# Replacements in a minibinder against a YbaK-type domain

The target is the YbaK/aminoacyl-tRNA synthetase-associated domain-containing protein from Microgenomates group.

Target sequence: MMKNVLDLLDSLDVKYVKHDHPAVFTCDEADKYWVNTQAAHTKNLFLKAEKPPHKYFLYILECKKRADLKQLAMNLGTDRLTFGKENELKQILGLTPGSVSPFGLINDKDHQVTVLIDHELSTMNYLLFHPNTNTATLEISRAGFDLFLNHTGHLAHPV

Starting binder sequence: QPLPPFVFSEEEKREVRARIRRKVLRFIRRMRAAAAGEEVEEEEDEDEDDAAIFANLGVSSEDLEDAAIDAYEYREEERRRRQ

Structure prediction before any mutation:
């Protein structure tokens, strides 16, 4: 859960600022609790290529940017992208609805998930993520995020 | 002659978007009620769209709406190709 995420980040010497808040379920709702001129407020789309065997993706982009999944699929050279289902989210990332985050990648031991990061985030020094719960938000440096991904055996691919 | 790509009318797209938006709001209400300790009866929402919407609460409703339109257009195009 959240405690396991924080313990892991601490063990990796990844610095973060944690912000506690009431449960949030939308980008606009979360914005009420957060003011930071340097950090990107992200959203995290759990996606799959529709045809079996499914390829899975975690697409990280700025919260207010509208995702273009057709263009993303074309750029990746994969079949059409759809959202992963609740049972897939739990089985692959160990996450529950409302808390999709990259920190669930610690549970993707078979490396079924390819991590995609929107190119507009490539220049941001800090990112905001939920730590597997929607009652907190972590501010983490991009370098710290990359250290976490390396630990889980994943790499963020710019798209 | 090859068939043109199937595209919903703007009215049909609005109907799909409205349906998806209502589902998103319903699921958010269920999650808030559960967080407040209230009893929540699960509805019989068994289609694949519902499972994907519920898993991805926290993305914008527009992302889910766009994906639904694309999926429905693709399914209709596939159906027409088989006729």
């Amino acid at each position: 859960m959240m405690k396991n995420v924080l313990d892991l980040l601490d063990s990796l010497d990844v610095k973060y600022v944690k912000h506690d808040h009431p449960a949030v379920f939308t980008c606009d709702e979360a914005d009420k609790y957060w003011v930071n001129t340097q950090a990107a407020h992200t959203k995290n789309l759990f996606l799959k290529a529709e045809k079996p065997p499914h390829k899975y993706f975690l697409y990280i982009l700025e919260c207010k940017k509208r995702a273009d999944l057709k263009q993303l699929a074309m750029n990746l050279g994969t079949d059409r992208l759809t959202f992963g289902k609740e049972n897939e989210l739990k089985q692959i990332l160990g996450l529950t609805p409302g808390s999709v985050s990259p920190f669930g990648l610690i549970n993707d031991k078979d490396h079924q998930v390819t991590v995609l990061i929107d190119h507009e985030l490539s220049t941001m020094n800090y990112l905001l993520f939920h730590p597997n719960t929607n009652t907190a938000t972590l501010e983490i440096s991009r370098a710290g995020f990359d250290l976490f991904l390396n630990h889980t055996g994943h790499l963020a691919h710019p798209v | 002659q090859p068939l043109p790509p199937f595209v919903f009318s703007e009215e049909e797209k609005r109907e799909v978007r409205a349906r998806i938006r209502r589902k998103v709001l319903r699921f958010i209400r269920r999650m808030r009620a559960a967080a407040a300790g209230e009893e929540v009866e699960e509805e019989e929402d068994e289609d694949e769209d519902d499972a994907a919407i519920f898993a991805n609460l926290g993305v914008s409703s527009e992302d889910l709406e766009d994906a639904a339109i694309d999926a429905y257009e693709y399914r209709e195009e596939e159906r027409r190709r088989r006729q």

No laboratory affinity measurement supports what follows: the structures and the binding outcomes alike are computed predictions.

## Asparagine in place of Asp63

For the variant with asparagine in place of Asp63, at the start of the binder's helix 3, the interface with the target was predicted to bind far worse. Asp63 had formed a salt bridge with the target's Lys43, and its side chain had hydrogen-bonded to the backbone of Ala67. Asn63 kept only a hydrogen bond to the backbone of Lys64. The binder also shifted, and Ala51 and Phe54 in helix 2 lost contacts with Lys85 and Glu86. The likely reason is charge: neutral asparagine cannot pair with a lysine as aspartate does. The starting design remained the best so far.

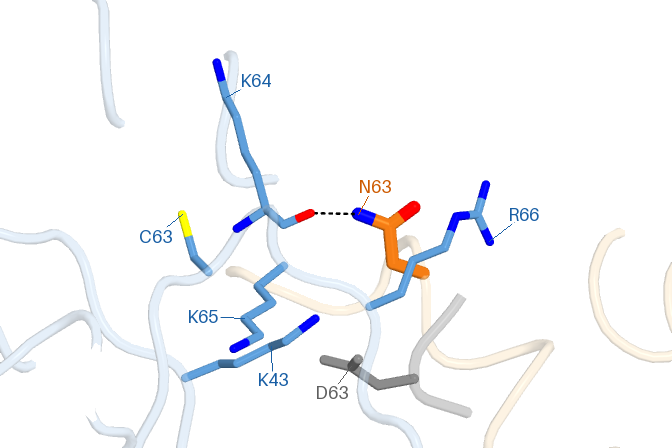
Asparagine in place of Asp63 (old side chain gray, new one orange), near the target's Lys43, Lys64 and Arg66 (blue), with the old binder laid onto the new pose. Only one of the repeated predictions is pictured each time, with dashes for its possible hydrogen bonds; the discussion ignores those that don't recur across predictions.

## Serine in place of Val59

Serine in place of Val59, in the loop between helices 2 and 3, was predicted to make a better binder. Val59 had packed against the target's Leu45 and Phe83. Ser59 kept Leu45, gave up Phe83, and its backbone hydrogen-bonded with that of Cys27. Nearby, Phe27 now met Pro97 and Leu57 met Phe25, while some helix 2 contacts with Lys85 and Glu86 disappeared. A small polar side chain probably suits this spot better than a greasy one. This became the best design so far.

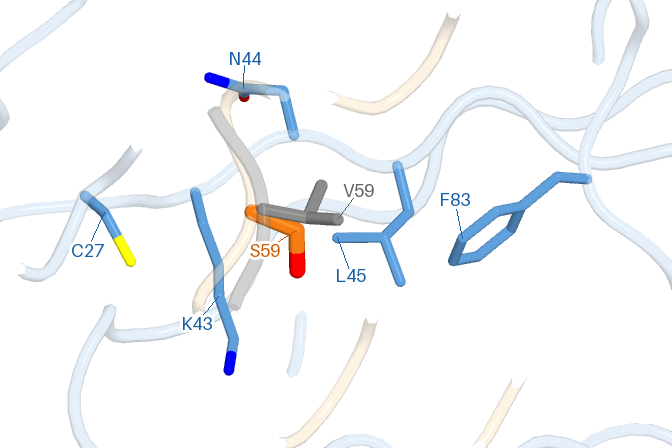
Serine in place of Val59, near the target's Cys27, Leu45 and Phe83.

## Alanine in place of Glu48, glutamine in place of Asn56, valine in place of Leu57

Against the target, this triple variant was predicted to perform far worse than the best design so far, which was kept. In helix 2, Glu48 had formed a salt bridge with the target's Lys85; Ala48 touched nothing steadily. Asn56, at the end of that helix, had bonded through its side chain to the backbone of Phe46; Gln56 packed on Phe83 and Val100 instead. In the loop, Leu57 had packed on Phe25, but Val57 only grazed Gly98. Gly58 also lost its backbone hydrogen bond with Phe25. Alanine's lack of charge probably explains the missing salt bridge, but the three replacements cannot be judged separately.

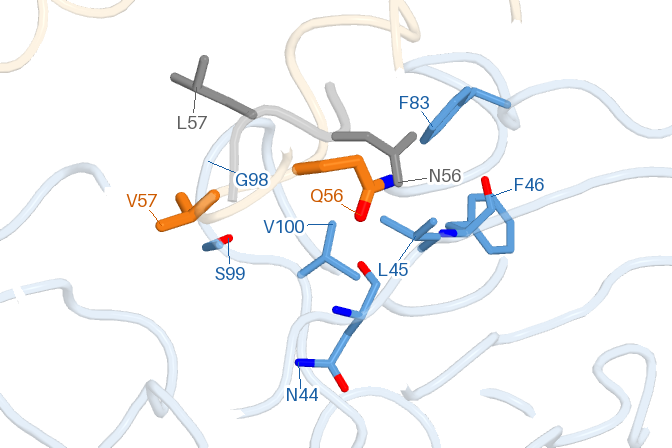
Glutamine in place of Asn56 and valine in place of Leu57, near the target's Phe46, Phe83, Gly98 and Val100.

## Phenylalanine in place of Asn56

For the variant with phenylalanine in place of Asn56, the interface was predicted to bind far worse, and this time the replacement stood alone. The hydrogen bond to the backbone of the target's Phe46 went, as did the packing on Phe46 and Phe83. Phe56 merely brushed Phe25 and Gly98, and the whole binder moved. The large ring was probably too bulky for a place that had held asparagine. The best design so far stayed unchanged.

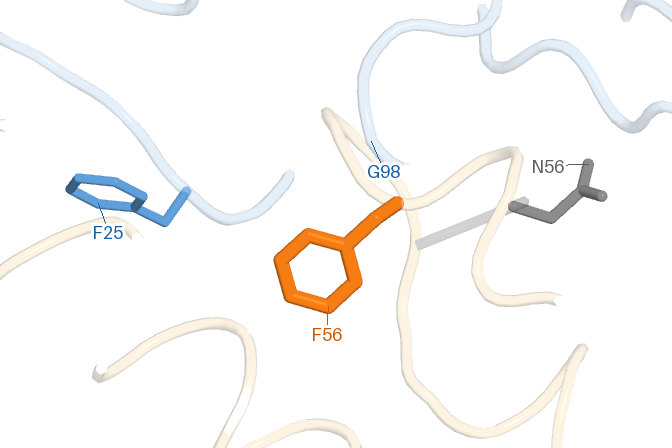
Phenylalanine in place of Asn56, near the target's Phe25 and Gly98, with the old binder laid onto the new pose.

## Glutamine in place of Ala35, valine in place of Leu57, histidine in place of Tyr74

Together, these three replacements were predicted to give a better binder. Ala35, late in helix 1, had made no steady contact; Gln35 hydrogen-bonded to the target's Asn134. In the loop, Val57 packed on Pro97 where Leu57 had packed on Phe25. In helix 3, Tyr74 had packed on Arg80; His74 kept that contact and added packing and a hydrogen bond to Glu50. In exchange, Ser59 lost Leu45 and Ser61 lost a hydrogen bond to Asp28. The new polar contacts at 35 and 74 may have helped, though no single replacement can claim the gain. All three were carried forward.

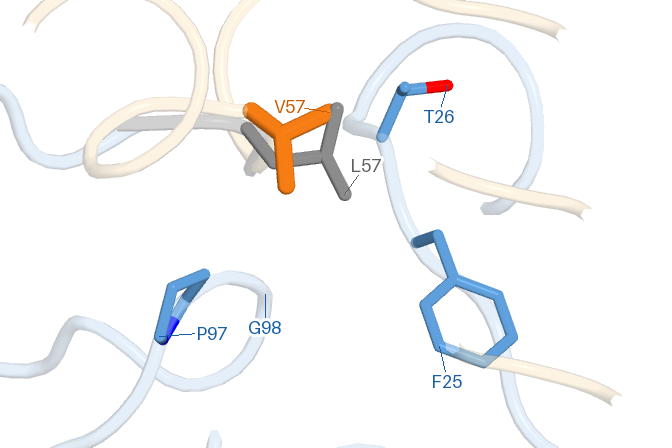
Valine in place of Leu57, near the target's Phe25, Pro97 and Gly98.

## Leucine in place of Met31, glutamate in place of Ala52, glutamate in place of Asp63

Against the target, this variant was predicted to perform far worse than the best design so far, which stood. In helix 1, Leu31 kept Met31's packing on the target's Phe25 but lost Pro97. In helix 2, Glu52 exchanged Ala52's contact with Phe83 for a salt bridge with Lys85. Glu63 preserved the salt bridge with Lys43 and the hydrogen bond to the backbone of Ala67, and packed more widely than Asp63. Elsewhere, Ile53 lost Phe83 and Val57 lost Pro97. Keeping the negative charge at 63 was evidently not enough to save this combination, and the contacts do not show which replacement did the harm.

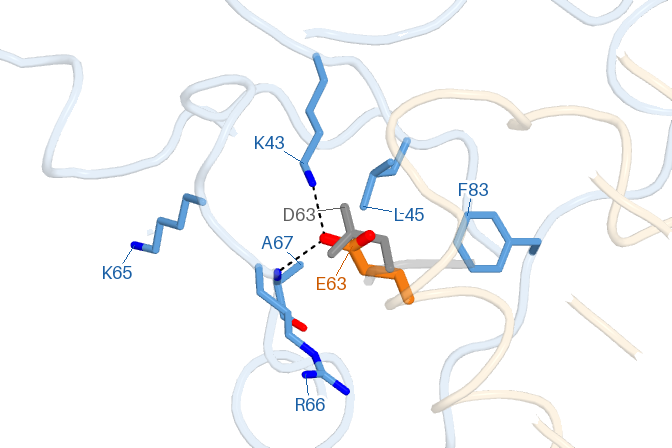
Glutamate in place of Asp63, near the target's Lys43, Arg66, Ala67 and Phe83.

## Glycine in place of Asn56, tyrosine in place of Ser61

For the variant with these two replacements, the interface was predicted to bind better. Asn56 had bonded through its side chain to the backbones of the target's Phe46 and Gly84 and packed on Phe83; Gly56 scarcely met Phe83. At the start of helix 3, Tyr61 kept Ser61's backbone hydrogen bond to Asp28 and added packing on Thr26 and Asp28. Tyrosine's larger surface may have contributed, but glycine's share is unknown. Both replacements joined the best design so far.

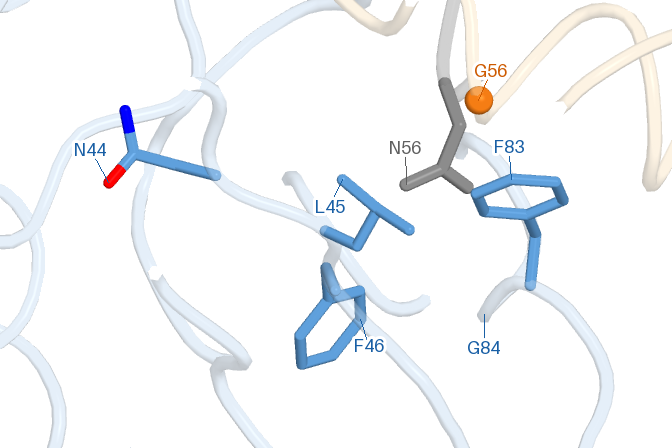
Glycine in place of Asn56, near the target's Phe46, Phe83 and Gly84.

## Threonine in place of Phe27, aspartate in place of Glu48, serine in place of Ala55

These three replacements were predicted to make a worse binder, by a plain rather than a large margin, and were dropped. In helix 1, Phe27 had packed on the target's Pro97; Thr27 reached nothing steadily. In helix 2, Asp48 lost Glu48's salt bridge with Lys85, perhaps because its side chain is shorter. Ser55 kept Ala55's packing on Lys85 and Glu86 and added a hydrogen bond to the backbone of Gly84. Which change mattered most remains open.

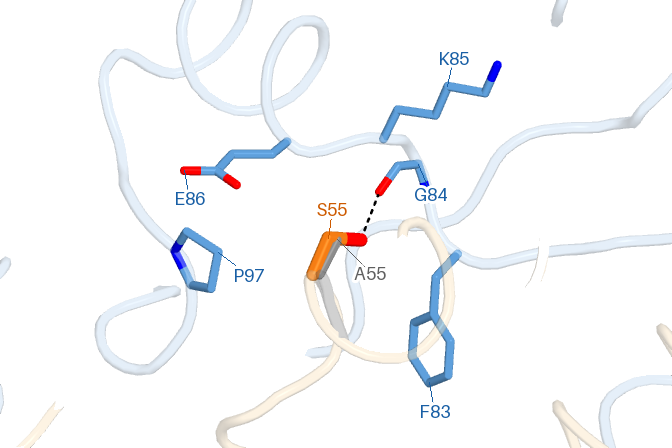
Serine in place of Ala55, near the target's Gly84, Lys85 and Glu86.

## Glutamine in place of Met31, isoleucine in place of Ser59, threonine in place of Ser60

Against the target, this variant was predicted to perform far worse than the best design so far, which was retained. Gln31 held on to the target's Phe25 but not Pro97. Ile59 still packed on Leu45 but lost Ser59's backbone hydrogen bond with Cys27. Thr60 lost Ser60's hydrogen bond to Lys43. Neighboring Gly58 also lost its backbone hydrogen bonds with Phe25 and Cys27. So many losses along one loop may have loosened the fit, but the three replacements came together.

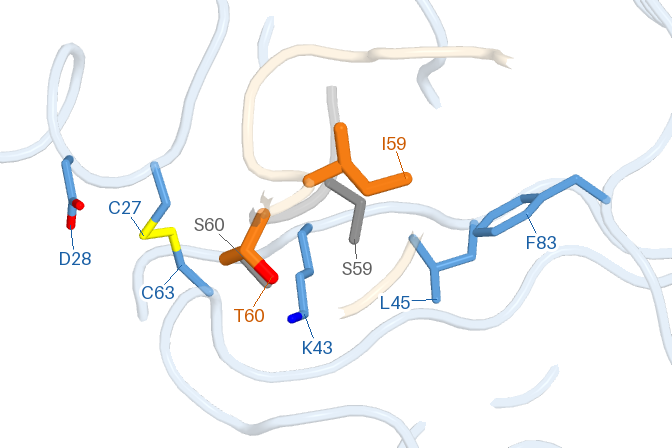
Isoleucine in place of Ser59 and threonine in place of Ser60, near the target's Cys27, Lys43 and Leu45.

## Leucine in place of Phe54, proline in place of Gly56

For this double variant, both changes in helix 2, the interface was predicted to bind far worse. Phe54 had only a marginal contact with the target's Pro97, which Leu54 lost. Pro56 packed on Phe83 more firmly than Gly56 had. Yet Phe27 lost Pro97, Glu48 lost Lys85, and Gly58 lost its backbone bond with Cys27. Proline's stiffness may have disturbed its surroundings, though the pair was not separated. Neither replacement was kept.

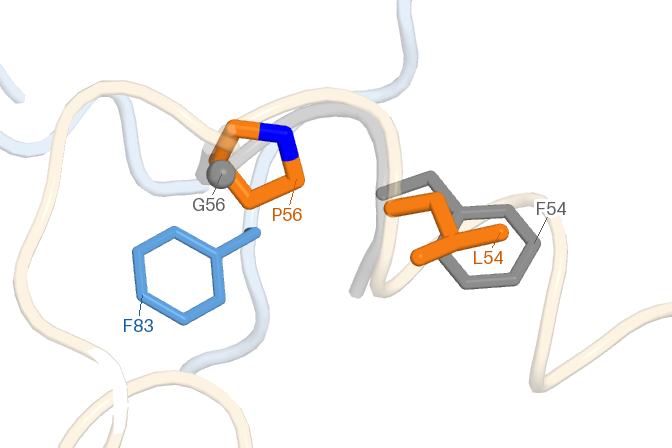
Proline in place of Gly56 and leucine in place of Phe54, near the target's Phe83.

## Leucine in place of Gln35, tryptophan in place of Glu48, isoleucine in place of Asp63

This combination was predicted to be a far worse binder, and the best design so far held. The model did not place the new side chains reliably, so their contacts cannot be read. What they replaced is clear: Gln35's hydrogen bond to the target's Asn134, Glu48's salt bridge with Lys85, and Asp63's salt bridge with Lys43. All three newcomers are uncharged and largely greasy, so they probably could not replace those polar partnerships.

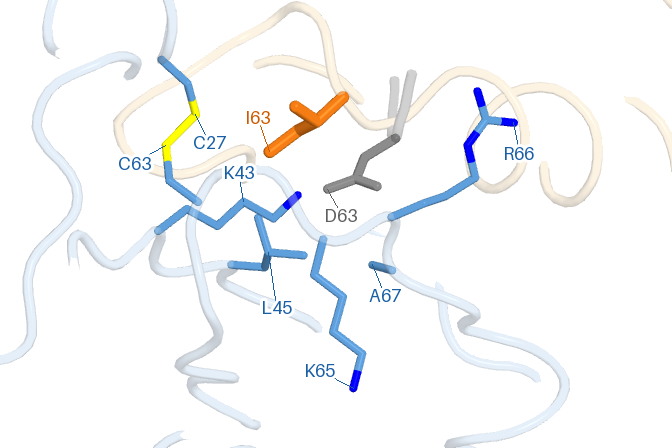
Isoleucine in place of Asp63, near the target's Lys43, Arg66 and Ala67.

## Phenylalanine in place of Gln35, threonine in place of Glu48, arginine in place of Tyr61

Against the target, this variant was predicted to perform far worse than the best design so far, which was unchanged. Phe35 packed on the target's Ala23 and Thr135 but lost the hydrogen bond to Asn134. Thr48 lost the salt bridge with Lys85. Arg61 lost all of Tyr61's steady contacts with Thr26 and Asp28, and Gly58's backbone bonds with Phe25 and Cys27 vanished too. Losing the tyrosine ring probably cost some packing, but blame cannot be divided among the three.

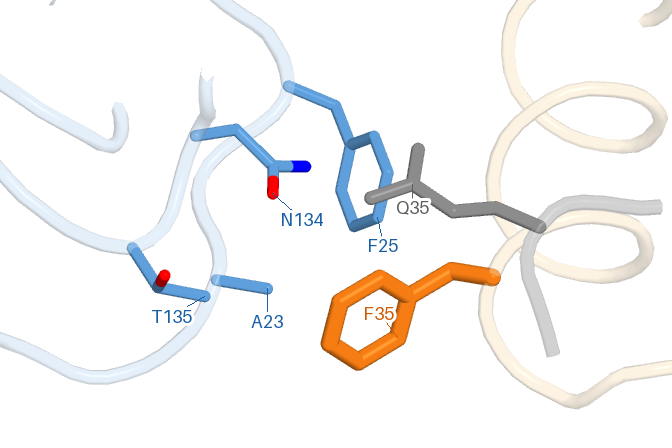
Phenylalanine in place of Gln35, near the target's Ala23, Asn134 and Thr135.

## Glutamate in place of Arg22

For the variant with glutamate in place of Arg22, in helix 1, the interface was predicted to bind about as well as before. Neither side chain made a steady contact with the target, which probably explains why even a reversal of charge mattered little. Glu48 lost its salt bridge with Lys85 in this model, so that bridge alone does not seem decisive. The best design so far was left as it was.

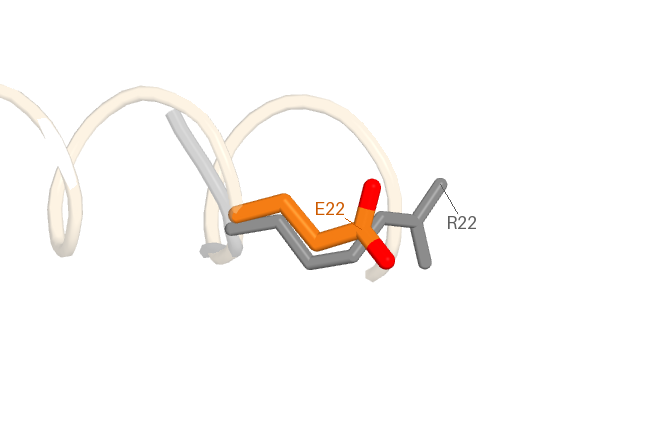
Glutamate in place of Arg22, with no target residue close enough to be drawn.

## Threonine in place of Ser59

Threonine in place of Ser59 brought essentially no predicted change in binding, and serine was kept. Thr59 still packed on the target's Leu45, but the backbone hydrogen bond with Cys27 was lost, as was Phe27's contact with Pro97. Threonine is also small and polar, which may be why the loop tolerated it.

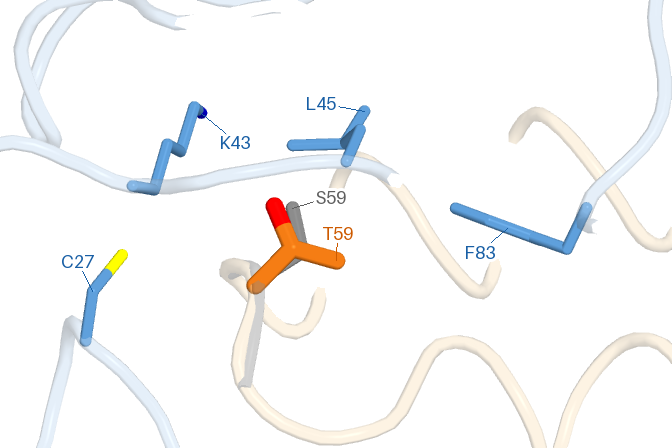
Threonine in place of Ser59, near the target's Cys27, Leu45 and Phe83.

## Glutamate in place of Arg32

Against the target, the variant with glutamate in place of Arg32, in helix 1, was predicted to perform on par with the best design so far, which kept its arginine. Arg32 had formed a salt bridge with the target's Glu29, hydrogen-bonded to the backbone of Ala23 and packed on Phe25. Glu32 kept only the packing and placed like charge near Glu29. That should have been unfavorable, and the contacts do not explain why so little changed.

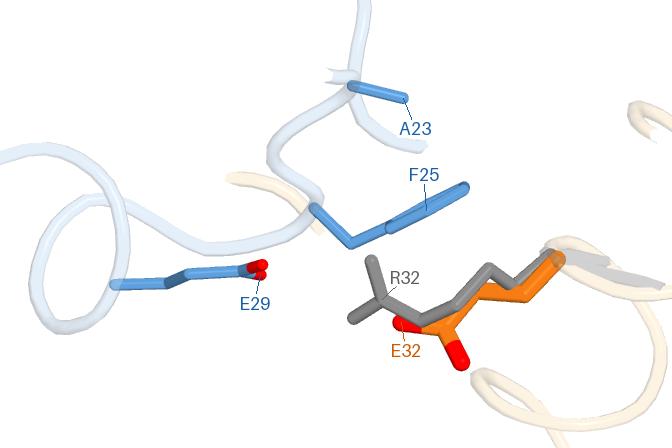
Glutamate in place of Arg32, near the target's Ala23, Phe25 and Glu29.

## Aspartate in place of Glu62, phenylalanine in place of Asp63

For this double variant, at the start of helix 3, the interface was predicted to bind far worse, and the pair was rejected. Glu62 had packed on and formed a salt bridge with the target's Arg66; Asp62 turned to Thr26 and Cys27, with like charge near Asp28. Phe63 packed on Cys27, Lys64 and Arg66 but lost the salt bridge with Lys43 and the hydrogen bond to the backbone of Ala67. The binder shifted as well. Phenylalanine has no charge to offer Lys43, a likely part of the problem, though the two replacements were not tested apart.

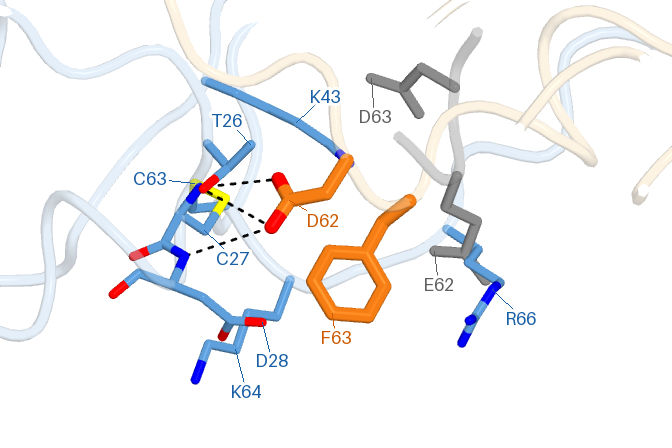
Phenylalanine in place of Asp63 and aspartate in place of Glu62, near the target's Cys27, Lys43 and Arg66, with the old binder laid onto the new pose.

## The overall best design

The best design overall carries Gln35, Gly56, Val57, Ser59, Tyr61 and His74, and is predicted to bind far better than the starting one.

Final binder sequence: QPLPPFVFSEEEKREVRARIRRKVLRFIRRMRAAQAGEEVEEEEDEDEDDAAIFAGVGSSYEDLEDAAIDAYEHREEERRRRQ

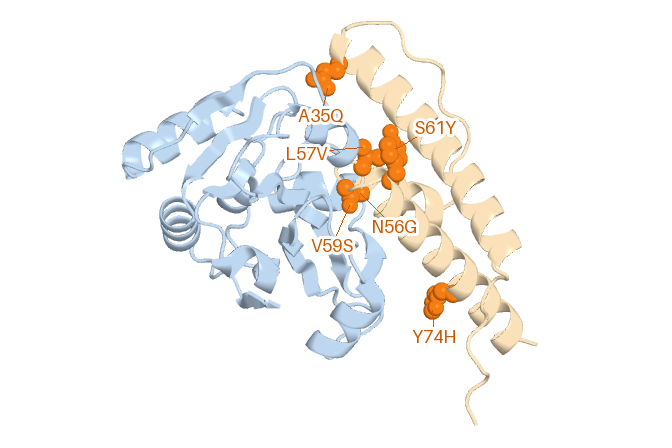
The whole final complex, with the target in pale blue, the binder in pale orange and the side chains that differ from the start as orange spheres.

## What this target wants from a binder

The predictions favor aspartate at 63 most clearly. It faces the target's Lys43, and removing its charge with asparagine alone was costly. Glutamate, isoleucine and phenylalanine also fared badly there, though always alongside other changes. More broadly, the target offers positive charge at Lys43, Arg66, Lys70 and Lys85, which the binder meets with acidic side chains at 62, 63, 66, 70 and 48. These are not equally important: losing the bridge from 48 did not always hurt, and 66 and 70 were never varied.

Position 56 favors something small. Phenylalanine failed there by itself, glutamine and proline failed in company, and glycine succeeded in company. Position 59 favors small and polar: serine improved on valine, and threonine matched serine. Isoleucine appeared there only in a losing combination.

Glutamine at 35, tyrosine at 61 and histidine at 74 are reasonable choices supported only by grouped replacements. Valine at 57 is less certain still, having appeared in both a losing and a winning group. The greasy contacts with Phe25, Phe83 and Pro97, made by Phe27, Ile28, Met31, Leu64 and Ala67, look worth keeping, but no replacement tested any of them alone. Positions 22 and 32 appear tolerant, even of reversed charge. What the predictions advise against is a neutral residue at 63, a bulky ring at 56, and changing several contact residues at once if the aim is to learn which one matters.